The target is a bacterial rhodanese-related sulfurtransferase.

Target sequence: MDVLDRIQAWHKAQCERGRDLSLGVKIETLKDAPGWNVHIDLAGTPLSGLTLAPYKEGATDKDWLAYRIREDRFEGVGDPTKLHALLYAFLDLAERTMKEQKRLERK

Starting antibody Fv, numbered sequentially along each chain: VH: QVQLVQSGAEVKKPGSSVKVSCKASGGTFSKYAIHWVRQAPGQGLEWMGGILLAKDIIDYNQRFKGRVTITADESTSTAYMELSSLRSEDTAVYYCARGAKPLGRGDYLAYWGQGTLVTVSS VL: DIVMTQTPLSLSVTPGQPASISCRSSQSLLLFDLFSDLHWYLQKPGQSPQLLIYFEDNRASGVPDRFSGSGSGTDFTLKISRVEAEDVGVYYCMQSLQSPLTFGQGTKLEIK

Co-folded model of the target and the binder:
């Protein structure tokens, strides 16, 4: 599945849980540098309470990304070429977490 | 298990060069940044530069521009730091260090070699 | 270059008592308002440095929870809630926001 299909499916699933409509996915361009800003609210999702230590990749102003999870929010930034990578990093984590929860519920 | 094993101590004369090696194990060598940090006797830590082969990145502290050369050989999993035109104030322990995550910059230095003492005396 | 200033440069602590080490940067270490590129290391006598804290407040693997970090964009603190004999050595802060990577001068911790 394409990253756009997967982020759409993520959002649809959280809406079906009856979530506060002010919580969601924000994808914006950065204000002070070329690049992307991705914010995904986690409150009331299977990822609520999750923390992820900061991760930073790349070494130049043209090849970089960073993200973390804290305070019920995934927060990621990256250069103009990193939107796919940021969304993939979130979706991979979210989908693995939800898969593990279903495994535990069947036990 | 991540290990960084450095070459042995060296005694050098002023004006010569030294090349210190750092053999890394644990993970794919080219995917991790290797950094070089030195410590003069009784002094603090000073970053010299680093290399990340997978991204074709070499970065130097400009204080050493023209004197330091950092290279690496993936086939032997070994990084090298060569310092030329040695002076007595280059007497120090030279450390290699590696980041924890593949393809990360190695922004924090998670694993350290044992250090290599280089003594520059006339 | 970003200058890192540690205080105190030396401290002597009775075993079981708390210790606090400050580090100040010449400019903000916040990366795009996400997290601070500030790390702490301990160099025990005769040993290589070892990572204690990364990105301001994340403990490295195997580091006891008596070690904690906190800070703002320019002012950072390493705390040891109860000092033990094995904690002696020199503590360094380091910034990795921009090249060159720079360390504080070090803080020597001794047991009284």
């Amino acid at each position: 599945m394409d990253v756009l299909d997967r982020i759409q499916a993520w959002h649809k699933a959280q809406c079906e849980r009856g979530r506060d409509l002010s919580l969601g996915v924000k994808i914006e361009t950065l204000k002070d540098a070329p690049g992307w800003n991705v914010h995904i609210d986690l409150a009331g999702t299977p990822l609520s309470g999750l923390t992820l230590a900061p991760y930073k990749e790349g070494a130049t102003d043209k090849d970089w990304l960073a993200y973390r999870i804290r305070e019920d929010r995934f927060e990621g930034v990256g250069d103009p070429t990193k939107l796919h990578a940021l969304l993939y990093a979130f979706l991979d984590l979210a989908e693995r977490t939800m898969k593990e929860q279903k495994r535990l519920e069947r036990k | 298990q991540v290990q960084l094993v450095q070459s042995g101590a060296e005694v050098k004369k002023p004006g010569s060069s030294v090349k210190v090696s750092c053999k890394a194990s644990g993970g794919t060598f080219s995917k991790y940044a290797i950094h070089w940090v030195r410590q003069a006797p009784g002094q603090g830590l000073e970053w010299m530069g680093g290399i990340l082969l997978a991204k074709d990145i070499i970065d130097y502290n400009q204080r050493f521009k023209g004197r330091v050369t950092i290279t690496a050989d993936e086939s032997t999993s070994t990084a090298y730091m060569e310092l030329s035109s040695l002076r007595s104030e280059d007497t120090a322990v030279y450390y290699c260090a590696r980041g924890a995550k593949p393809l990360g910059r190695g922004d924090y230095l998670a694993y350290w070699g044992q250090g290599t003492l280089v003594t520059v005396s006339s | 270059d970003i200058v890192m200033t540690q205080t105190p440069l030396s401290l002597s602590v009775t075993p079981g008592q708390p210790a606090s080490i400050s580090c100040r940067s010449s400019q903000s270490l916040l990366l795009f308002d996400l997290f601070s590129d500030l790390h702490w290391y301990l160099q025990k006598p005769g040993q290589s440095p070892q990572l204690l804290i990364y990105f301001e407040d994340n403990r490295a693997s195997g580091v006891p929870d008596r070690f904690s970090g906190s800070g703002s964009g320019t002012d950072f603190t390493l705390k040891i809630s109860r000092v033990e004999a094995e904690d002696v050595g020199v503590y360094y802060c380091m910034q990795s926001l921009q090249s060159p990577l720079t360390f504080g001068q070090g803080t020597k911790l001794e047991i009284k």

None of these binders has been made or tested, so every structure and binding effect is a prediction.

What does light-chain p.Phe32Leu, in CDR-L1, do to the starting design?

Result: The mutant scores far below the start, which remains the running best. Light-chain Phe32 rests on a hydrophobic patch formed by target Leu30, Ala33, Trp64 and Val77. With leucine, the antibody cannot be placed reliably on the target, so there are no new contacts to compare. The patch may need the broad face of an aromatic ring.

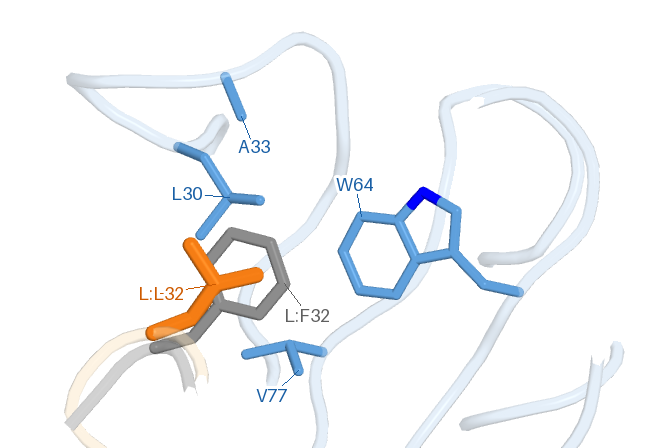
Light-chain p.Phe32Leu beside target Leu30, Ala33, Trp64 and Val77, with the old side chain gray, the new one orange and target residues blue. Only one of the repeated predictions is pictured each time, with dashes for its possible hydrogen bonds; some don't hold up in repeat predictions, and the text doesn't count them.

How does heavy-chain p.Gly104Ala/light-chain p.Leu31Phe, in CDR-H3 and CDR-L1, fare?

Result: Computed binding goes up sharply, and this mutant becomes the running best. Light-chain Leu31 lies against target Lys56, whereas phenylalanine also reaches Trp64 and Ala66. Heavy-chain residue 104 only grazes the target as either glycine or alanine. Nearby, light-chain Phe35 trades target Arg68 for Lys56, and light-chain Leu34 leaves target Ala66. Burying more nonpolar surface under the new ring is a plausible reason for the gain, though neither replacement is tried alone.

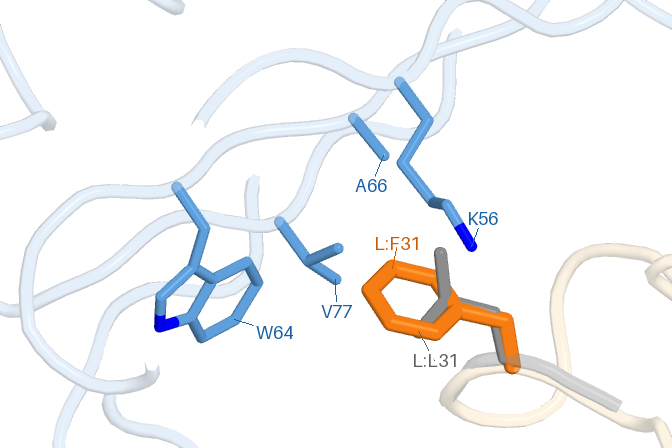
Light-chain p.Leu31Phe with target Lys56, Trp64, Ala66 and Val77.

With both replacements carried forward, what follows from light-chain p.Leu34Phe in CDR-L1?

Result: It is predicted to impair binding severely and is dropped. Leucine touches target Glu75 and Val77 while its backbone hydrogen-bonds to Arg68. Phenylalanine keeps all this and adds target Ala66 and Tyr67. However, light-chain Phe32 loses target Leu30 and Val77, and light-chain Asp33 approaches the similarly charged target Asp32. The larger side chain seems to gain its contacts at the expense of the surrounding loop.

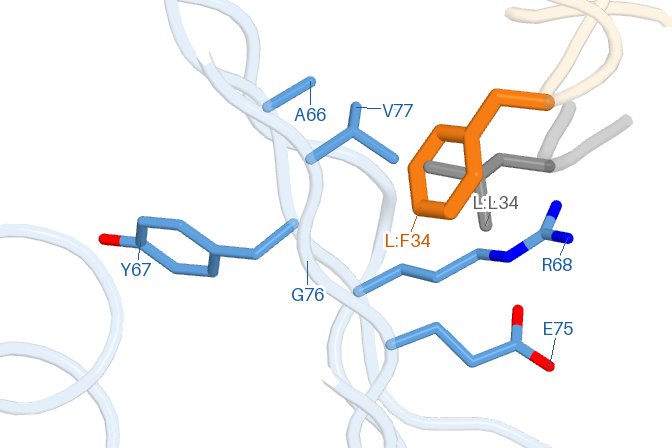
Light-chain p.Leu34Phe with target Ala66, Tyr67, Arg68, Glu75 and Val77.

What happens when light-chain p.Phe32Tyr adds a hydroxyl to that ring?

Result: Computed binding is essentially unchanged, and phenylalanine stays. Tyrosine holds target Ala33 and Trp64 but gives up Leu30 and Val77. Light-chain Leu34 regains target Ala66, while light-chain Asp33 nears target Asp32. Set beside the leucine mutant, this suggests that an aromatic ring at position 32 matters more than its exact contacts.

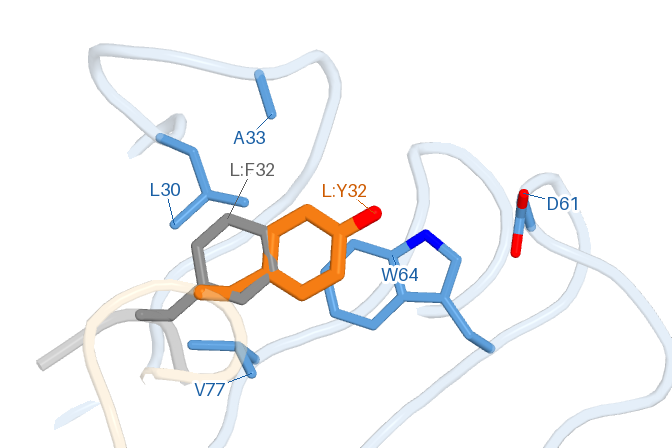
Light-chain p.Phe32Tyr with target Leu30, Ala33, Trp64 and Val77.

Where does heavy-chain p.Arg105Leu/light-chain p.Ser96Gln, in CDR-H3 and CDR-L3, leave the design?

Result: The mutant scores about level with the running best and is not kept. Heavy-chain Arg105 lies on target Gly58 and Ala59, and leucine retains only Ala59. Light-chain Ser96 brushes target Lys56, while glutamine hydrogen-bonds to it through its own backbone. Heavy-chain Leu103 also gains a backbone hydrogen bond with target Gly58. These additions bring no clear net benefit.

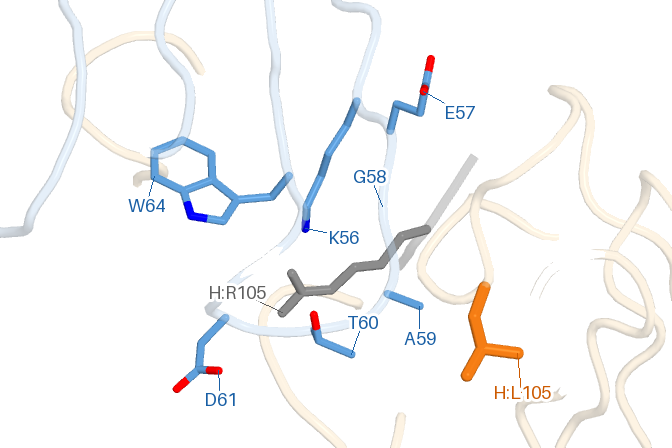
Heavy-chain p.Arg105Leu with target Lys56 through Asp61 and Trp64.

What is the effect of heavy-chain p.Arg105Phe?

Result: This replacement is predicted to improve binding and joins the running best. Phenylalanine still lies on target Ala59, and the backbones of heavy-chain residues 103 and 105 now hydrogen-bond with that of target Gly58. Heavy-chain Lys55 also settles against target Glu57 and Asp63. An uncharged ring may seat CDR-H3 along this loop better than a flexible, positive arginine near target Lys56.

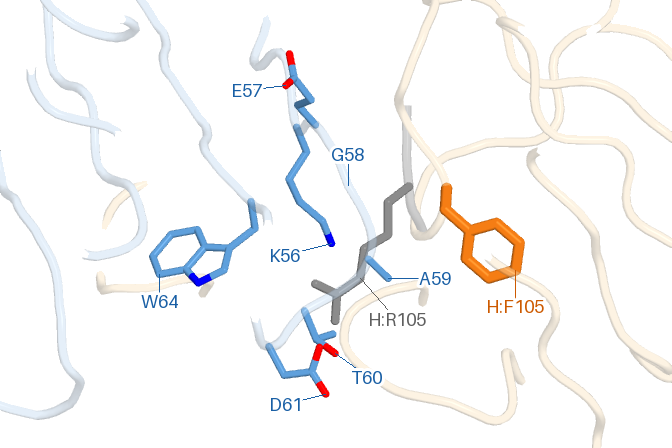
Heavy-chain p.Arg105Phe with target Lys56 through Asp61 and Trp64.

How does heavy-chain p.Lys101Thr, also in CDR-H3, compare?

Result: Computed binding goes down, so lysine stays. Both side chains touch target Tyr55, and threonine also meets Glu57, but heavy-chain Lys55 no longer nestles against that glutamate. Lysine's long chain may cover the tyrosine better, or its charge may suit the acidic neighborhood.

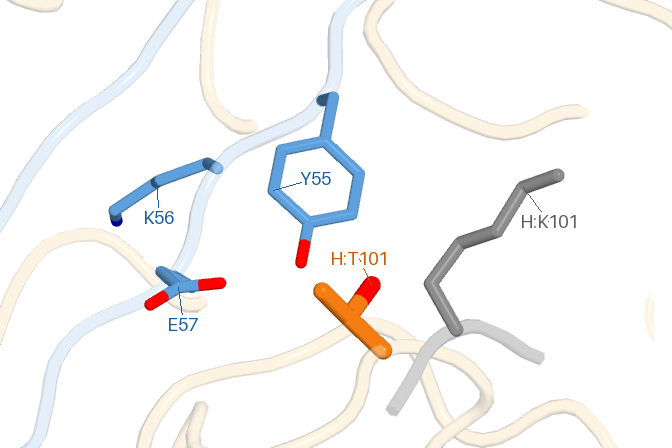
Heavy-chain p.Lys101Thr with target Tyr55, Lys56 and Glu57.

What comes of heavy-chain p.Phe105Tyr?

Result: Predicted binding holds about steady, and the running best keeps phenylalanine. Tyrosine only skims target Gly58 and Ala59, without phenylalanine's backbone hydrogen bond. That bond is therefore unlikely to explain the earlier gain by itself, and aromatic character may be what counts.

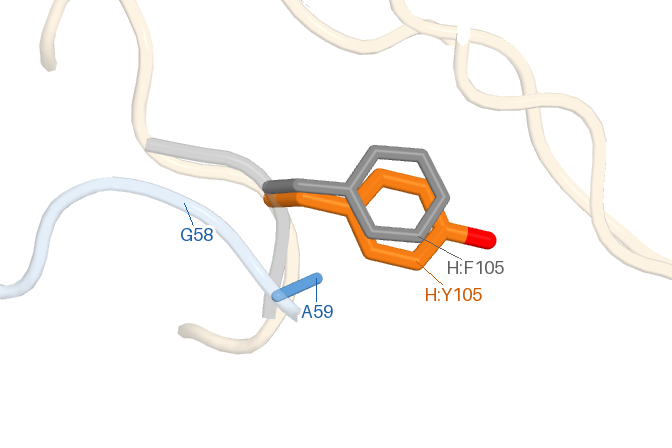
Heavy-chain p.Phe105Tyr with target Gly58 and Ala59.

How does the CDR-L1 pair light-chain p.Phe32Tyr/p.Asp37Val perform?

Result: It scores below the running best and is set aside. Tyrosine again loses target Leu30 and Val77. Valine touches target Lys56 but cannot form aspartate's salt bridge, and the backbone hydrogen bonds to that lysine from heavy-chain Gly106 and light-chain Ser96 disappear. Since the tyrosine alone is neutral in an earlier design, suspicion falls on the lost charge, although valine is not tried separately.

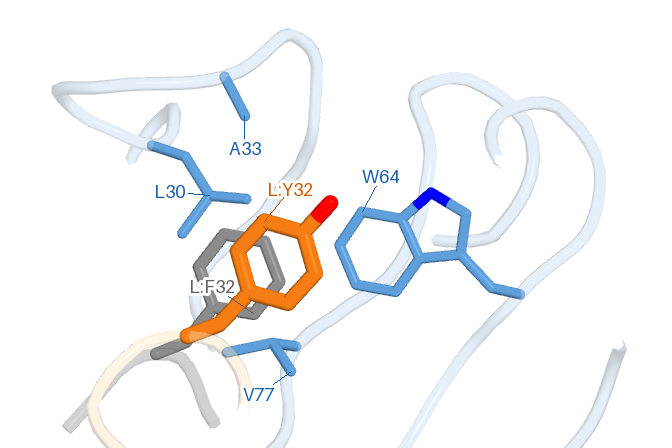
Light-chain p.Phe32Tyr with target Leu30, Ala33, Trp64 and Val77.

What does heavy-chain p.Leu103Ser/light-chain p.Asp37Gln do?

Result: Computed binding goes down steeply, and neither replacement is kept. Serine preserves leucine's contact with target Glu57 and its backbone bond with Gly58. Glutamine offers target Lys56 a neutral hydrogen bond in place of the salt bridge. Heavy-chain Lys55 sits less snugly on target Glu57 and Asp63, and heavy-chain Phe105 loses its bond to target Gly58. Lost charge, lost bulk or both could be responsible.

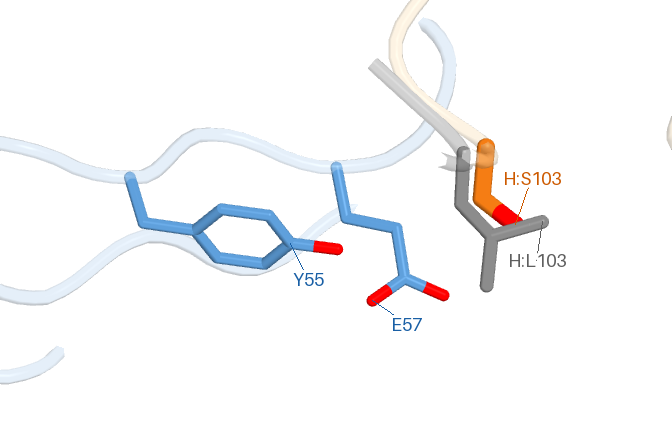
Heavy-chain p.Leu103Ser with target Tyr55 and Glu57.

What if light-chain p.Leu34Lys brings a positive charge near target Glu75?

Result: The mutant scores far below the running best, which stands. Lysine keeps the backbone bond to target Arg68 and the contact with Val77, but leaves Glu75 without forming a salt bridge. Target Lys56 also loses contact with light-chain Phe35 and its hydrogen bond to heavy-chain Gly106. Together with the phenylalanine mutant, this points to a site suited to a medium-sized nonpolar side chain.

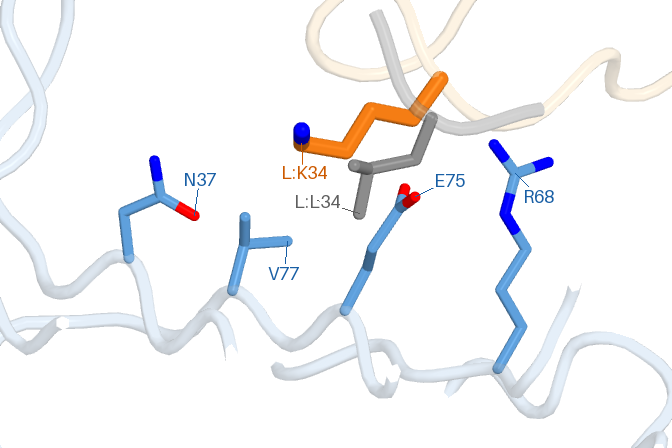
Light-chain p.Leu34Lys with target Asn37, Arg68, Glu75 and Val77.

How does the design respond to light-chain p.Phe35Asn in CDR-L1?

Result: The replacement is predicted to impair binding greatly and is discarded. Phenylalanine covers target Pro54, Lys56 and Ala66, whereas the asparagine mutant yields no trustworthy bound structure. A small polar amide probably cannot substitute for a ring on this largely hydrocarbon surface.

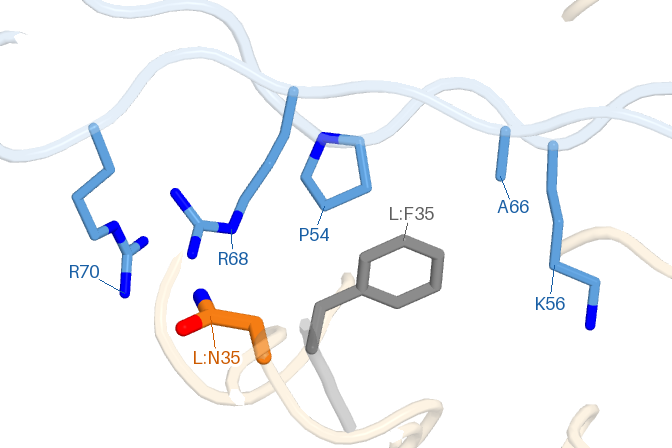
Light-chain p.Phe35Asn, laid onto the earlier design's pose, with target Pro54, Lys56, Ala66, Arg68 and Arg70.

What is the outcome of light-chain p.Phe31Thr?

Result: Computed binding goes far down, so phenylalanine remains. In the running best its ring spans target Lys56, Trp64, Ala66 and Val77, while threonine makes no lasting contact and is presumably too short. The change is felt in the other chain too, where heavy-chain Lys55 loses its salt bridge to target Glu57.

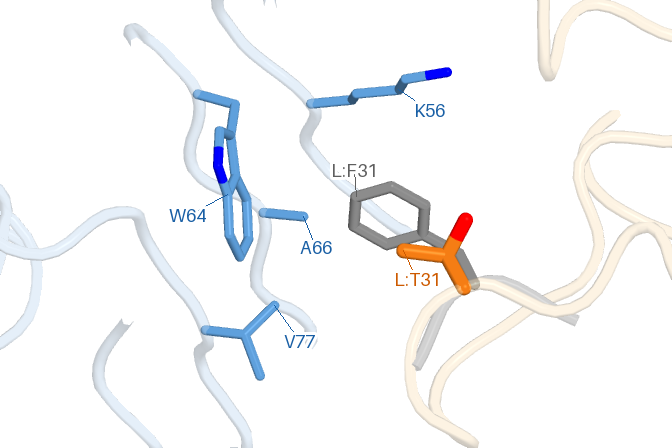
Light-chain p.Phe31Thr with target Lys56, Trp64, Ala66 and Val77.

How does heavy-chain p.Lys55His, in CDR-H2, fare?

Result: It scores far below the running best and is not adopted. Lysine forms salt bridges with target Glu57 and Asp63, but histidine manages only a hydrogen bond to Asp63. Shorter and mostly uncharged at neutral pH, histidine appears a poor partner for this acidic pair.

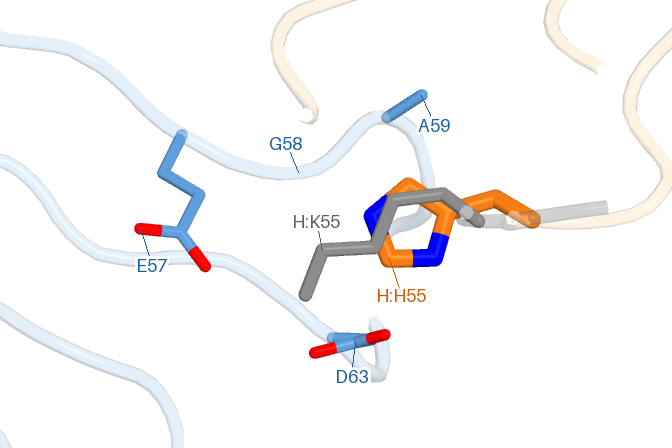
Heavy-chain p.Lys55His with target Glu57, Gly58, Ala59 and Asp63.

What if light-chain p.Phe31Glu places an acid beside target Lys56?

Result: This is predicted to impair binding heavily, and the running best is unchanged. Glutamate does form a salt bridge with target Lys56, but it abandons Trp64, Ala66 and Val77. Light-chain Phe32 also slips from target Leu30 and Ala33. As with threonine, the likely cost is uncovered hydrophobic surface, which the new charge pair does not repay.

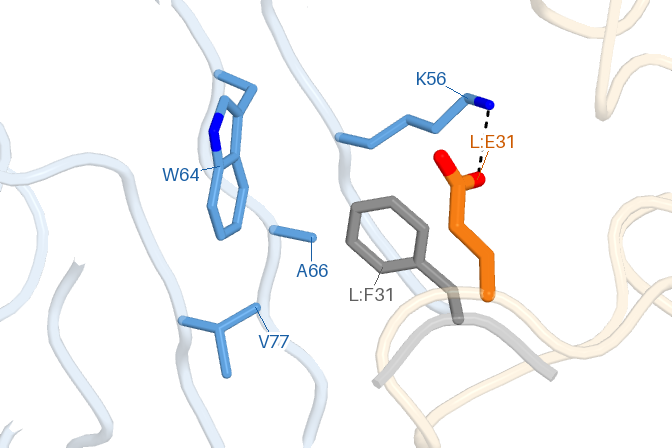
Light-chain p.Phe31Glu with target Lys56, Trp64, Ala66 and Val77.

What follows from heavy-chain p.Asp107Asn/light-chain p.Phe32Tyr, in CDR-H3 and CDR-L1?

Result: The mutant scores on a par with the running best and is not carried forward. Heavy-chain Asp107 has no stable partner on the target, whereas asparagine hydrogen-bonds to the backbone of target Lys56. Tyrosine again keeps just target Ala33 and Trp64. Light-chain Leu34 gains target Ala66 and Tyr67, but heavy-chain Lys55 loses its salt bridge to target Glu57. Gains and losses may cancel.

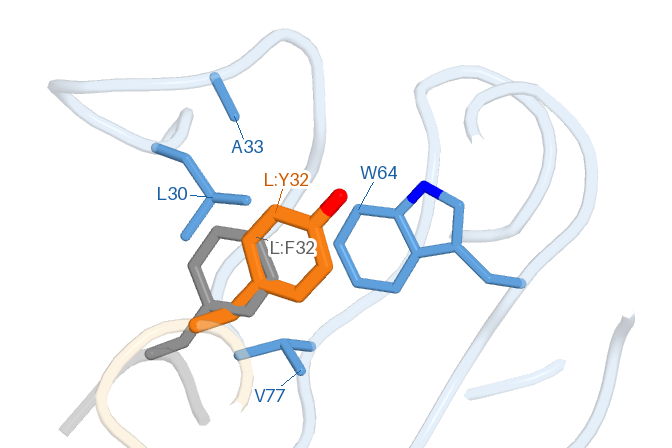
Light-chain p.Phe32Tyr with target Leu30, Ala33, Trp64 and Val77.

How does light-chain p.Leu34Tyr/p.Phe35Lys compare?

Result: Computed binding goes down by a wide margin, and both replacements are dropped. The original pair covers target Glu75, Val77, Pro54, Lys56 and Ala66, but the mutant's placement is too uncertain to assign contacts. Enlarging position 34 and removing the ring at 35 each fare badly in earlier mutants, so either could contribute.

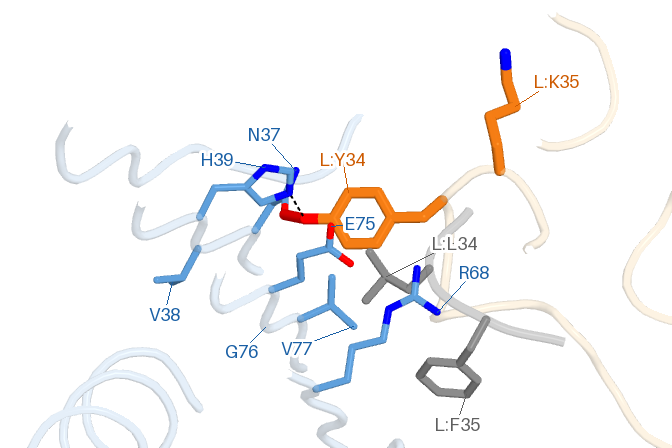
Light-chain p.Leu34Tyr/p.Phe35Lys with target Asn37, His39, Arg68, Glu75 and Val77.

The overall best design carries heavy-chain p.Gly104Ala/p.Arg105Phe and light-chain p.Leu31Phe. It scores far above the start, and its interface is predicted with moderate confidence.

Final sequence: VH: QVQLVQSGAEVKKPGSSVKVSCKASGGTFSKYAIHWVRQAPGQGLEWMGGILLAKDIIDYNQRFKGRVTITADESTSTAYMELSSLRSEDTAVYYCARGAKPLAFGDYLAYWGQGTLVTVSS VL: DIVMTQTPLSLSVTPGQPASISCRSSQSLLFFDLFSDLHWYLQKPGQSPQLLIYFEDNRASGVPDRFSGSGSGTDFTLKISRVEAEDVGVYYCMQSLQSPLTFGQGTKLEIK

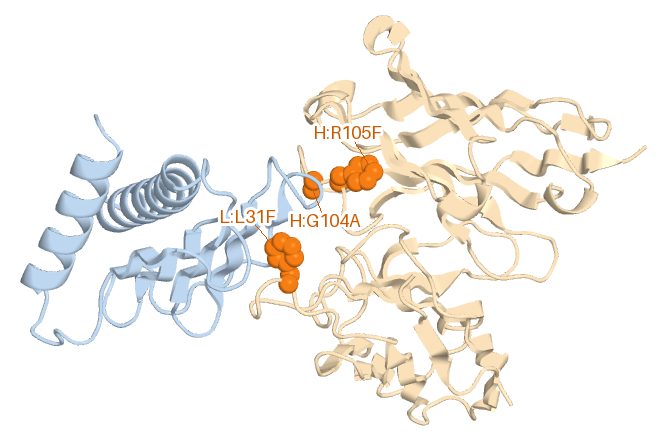
The whole final complex, with the target pale blue, the binder pale orange and side chains that differ from the start as orange spheres.

Against this target, the predictions favor a hydrophobic CDR-L1 spread over the surface around target Trp64, Ala66 and Val77. On the light chain, that means phenylalanine at 31 and 35, phenylalanine or tyrosine at 32, and leucine at 34. Along target Tyr55 to Ala59, they favor a CDR-H3 that makes backbone hydrogen bonds, with lysine at heavy-chain 101 and an aromatic ring at 105.

The favored design also matches charges. Heavy-chain Lys55 pairs with target Glu57 and Asp63, and light-chain Asp37 with target Lys56, though the evidence for Asp37 comes only from double mutants. Light-chain Asp57 pairs with target Arg70 but is never varied.

The predictions argue against shrinking the CDR-L1 rings, putting a bulkier or positive side chain at light-chain 34, and neutralizing heavy-chain 55 or, probably, light-chain 37. Nor do they reward an extra contact or salt bridge that comes at the cost of the loop's hydrophobic fit.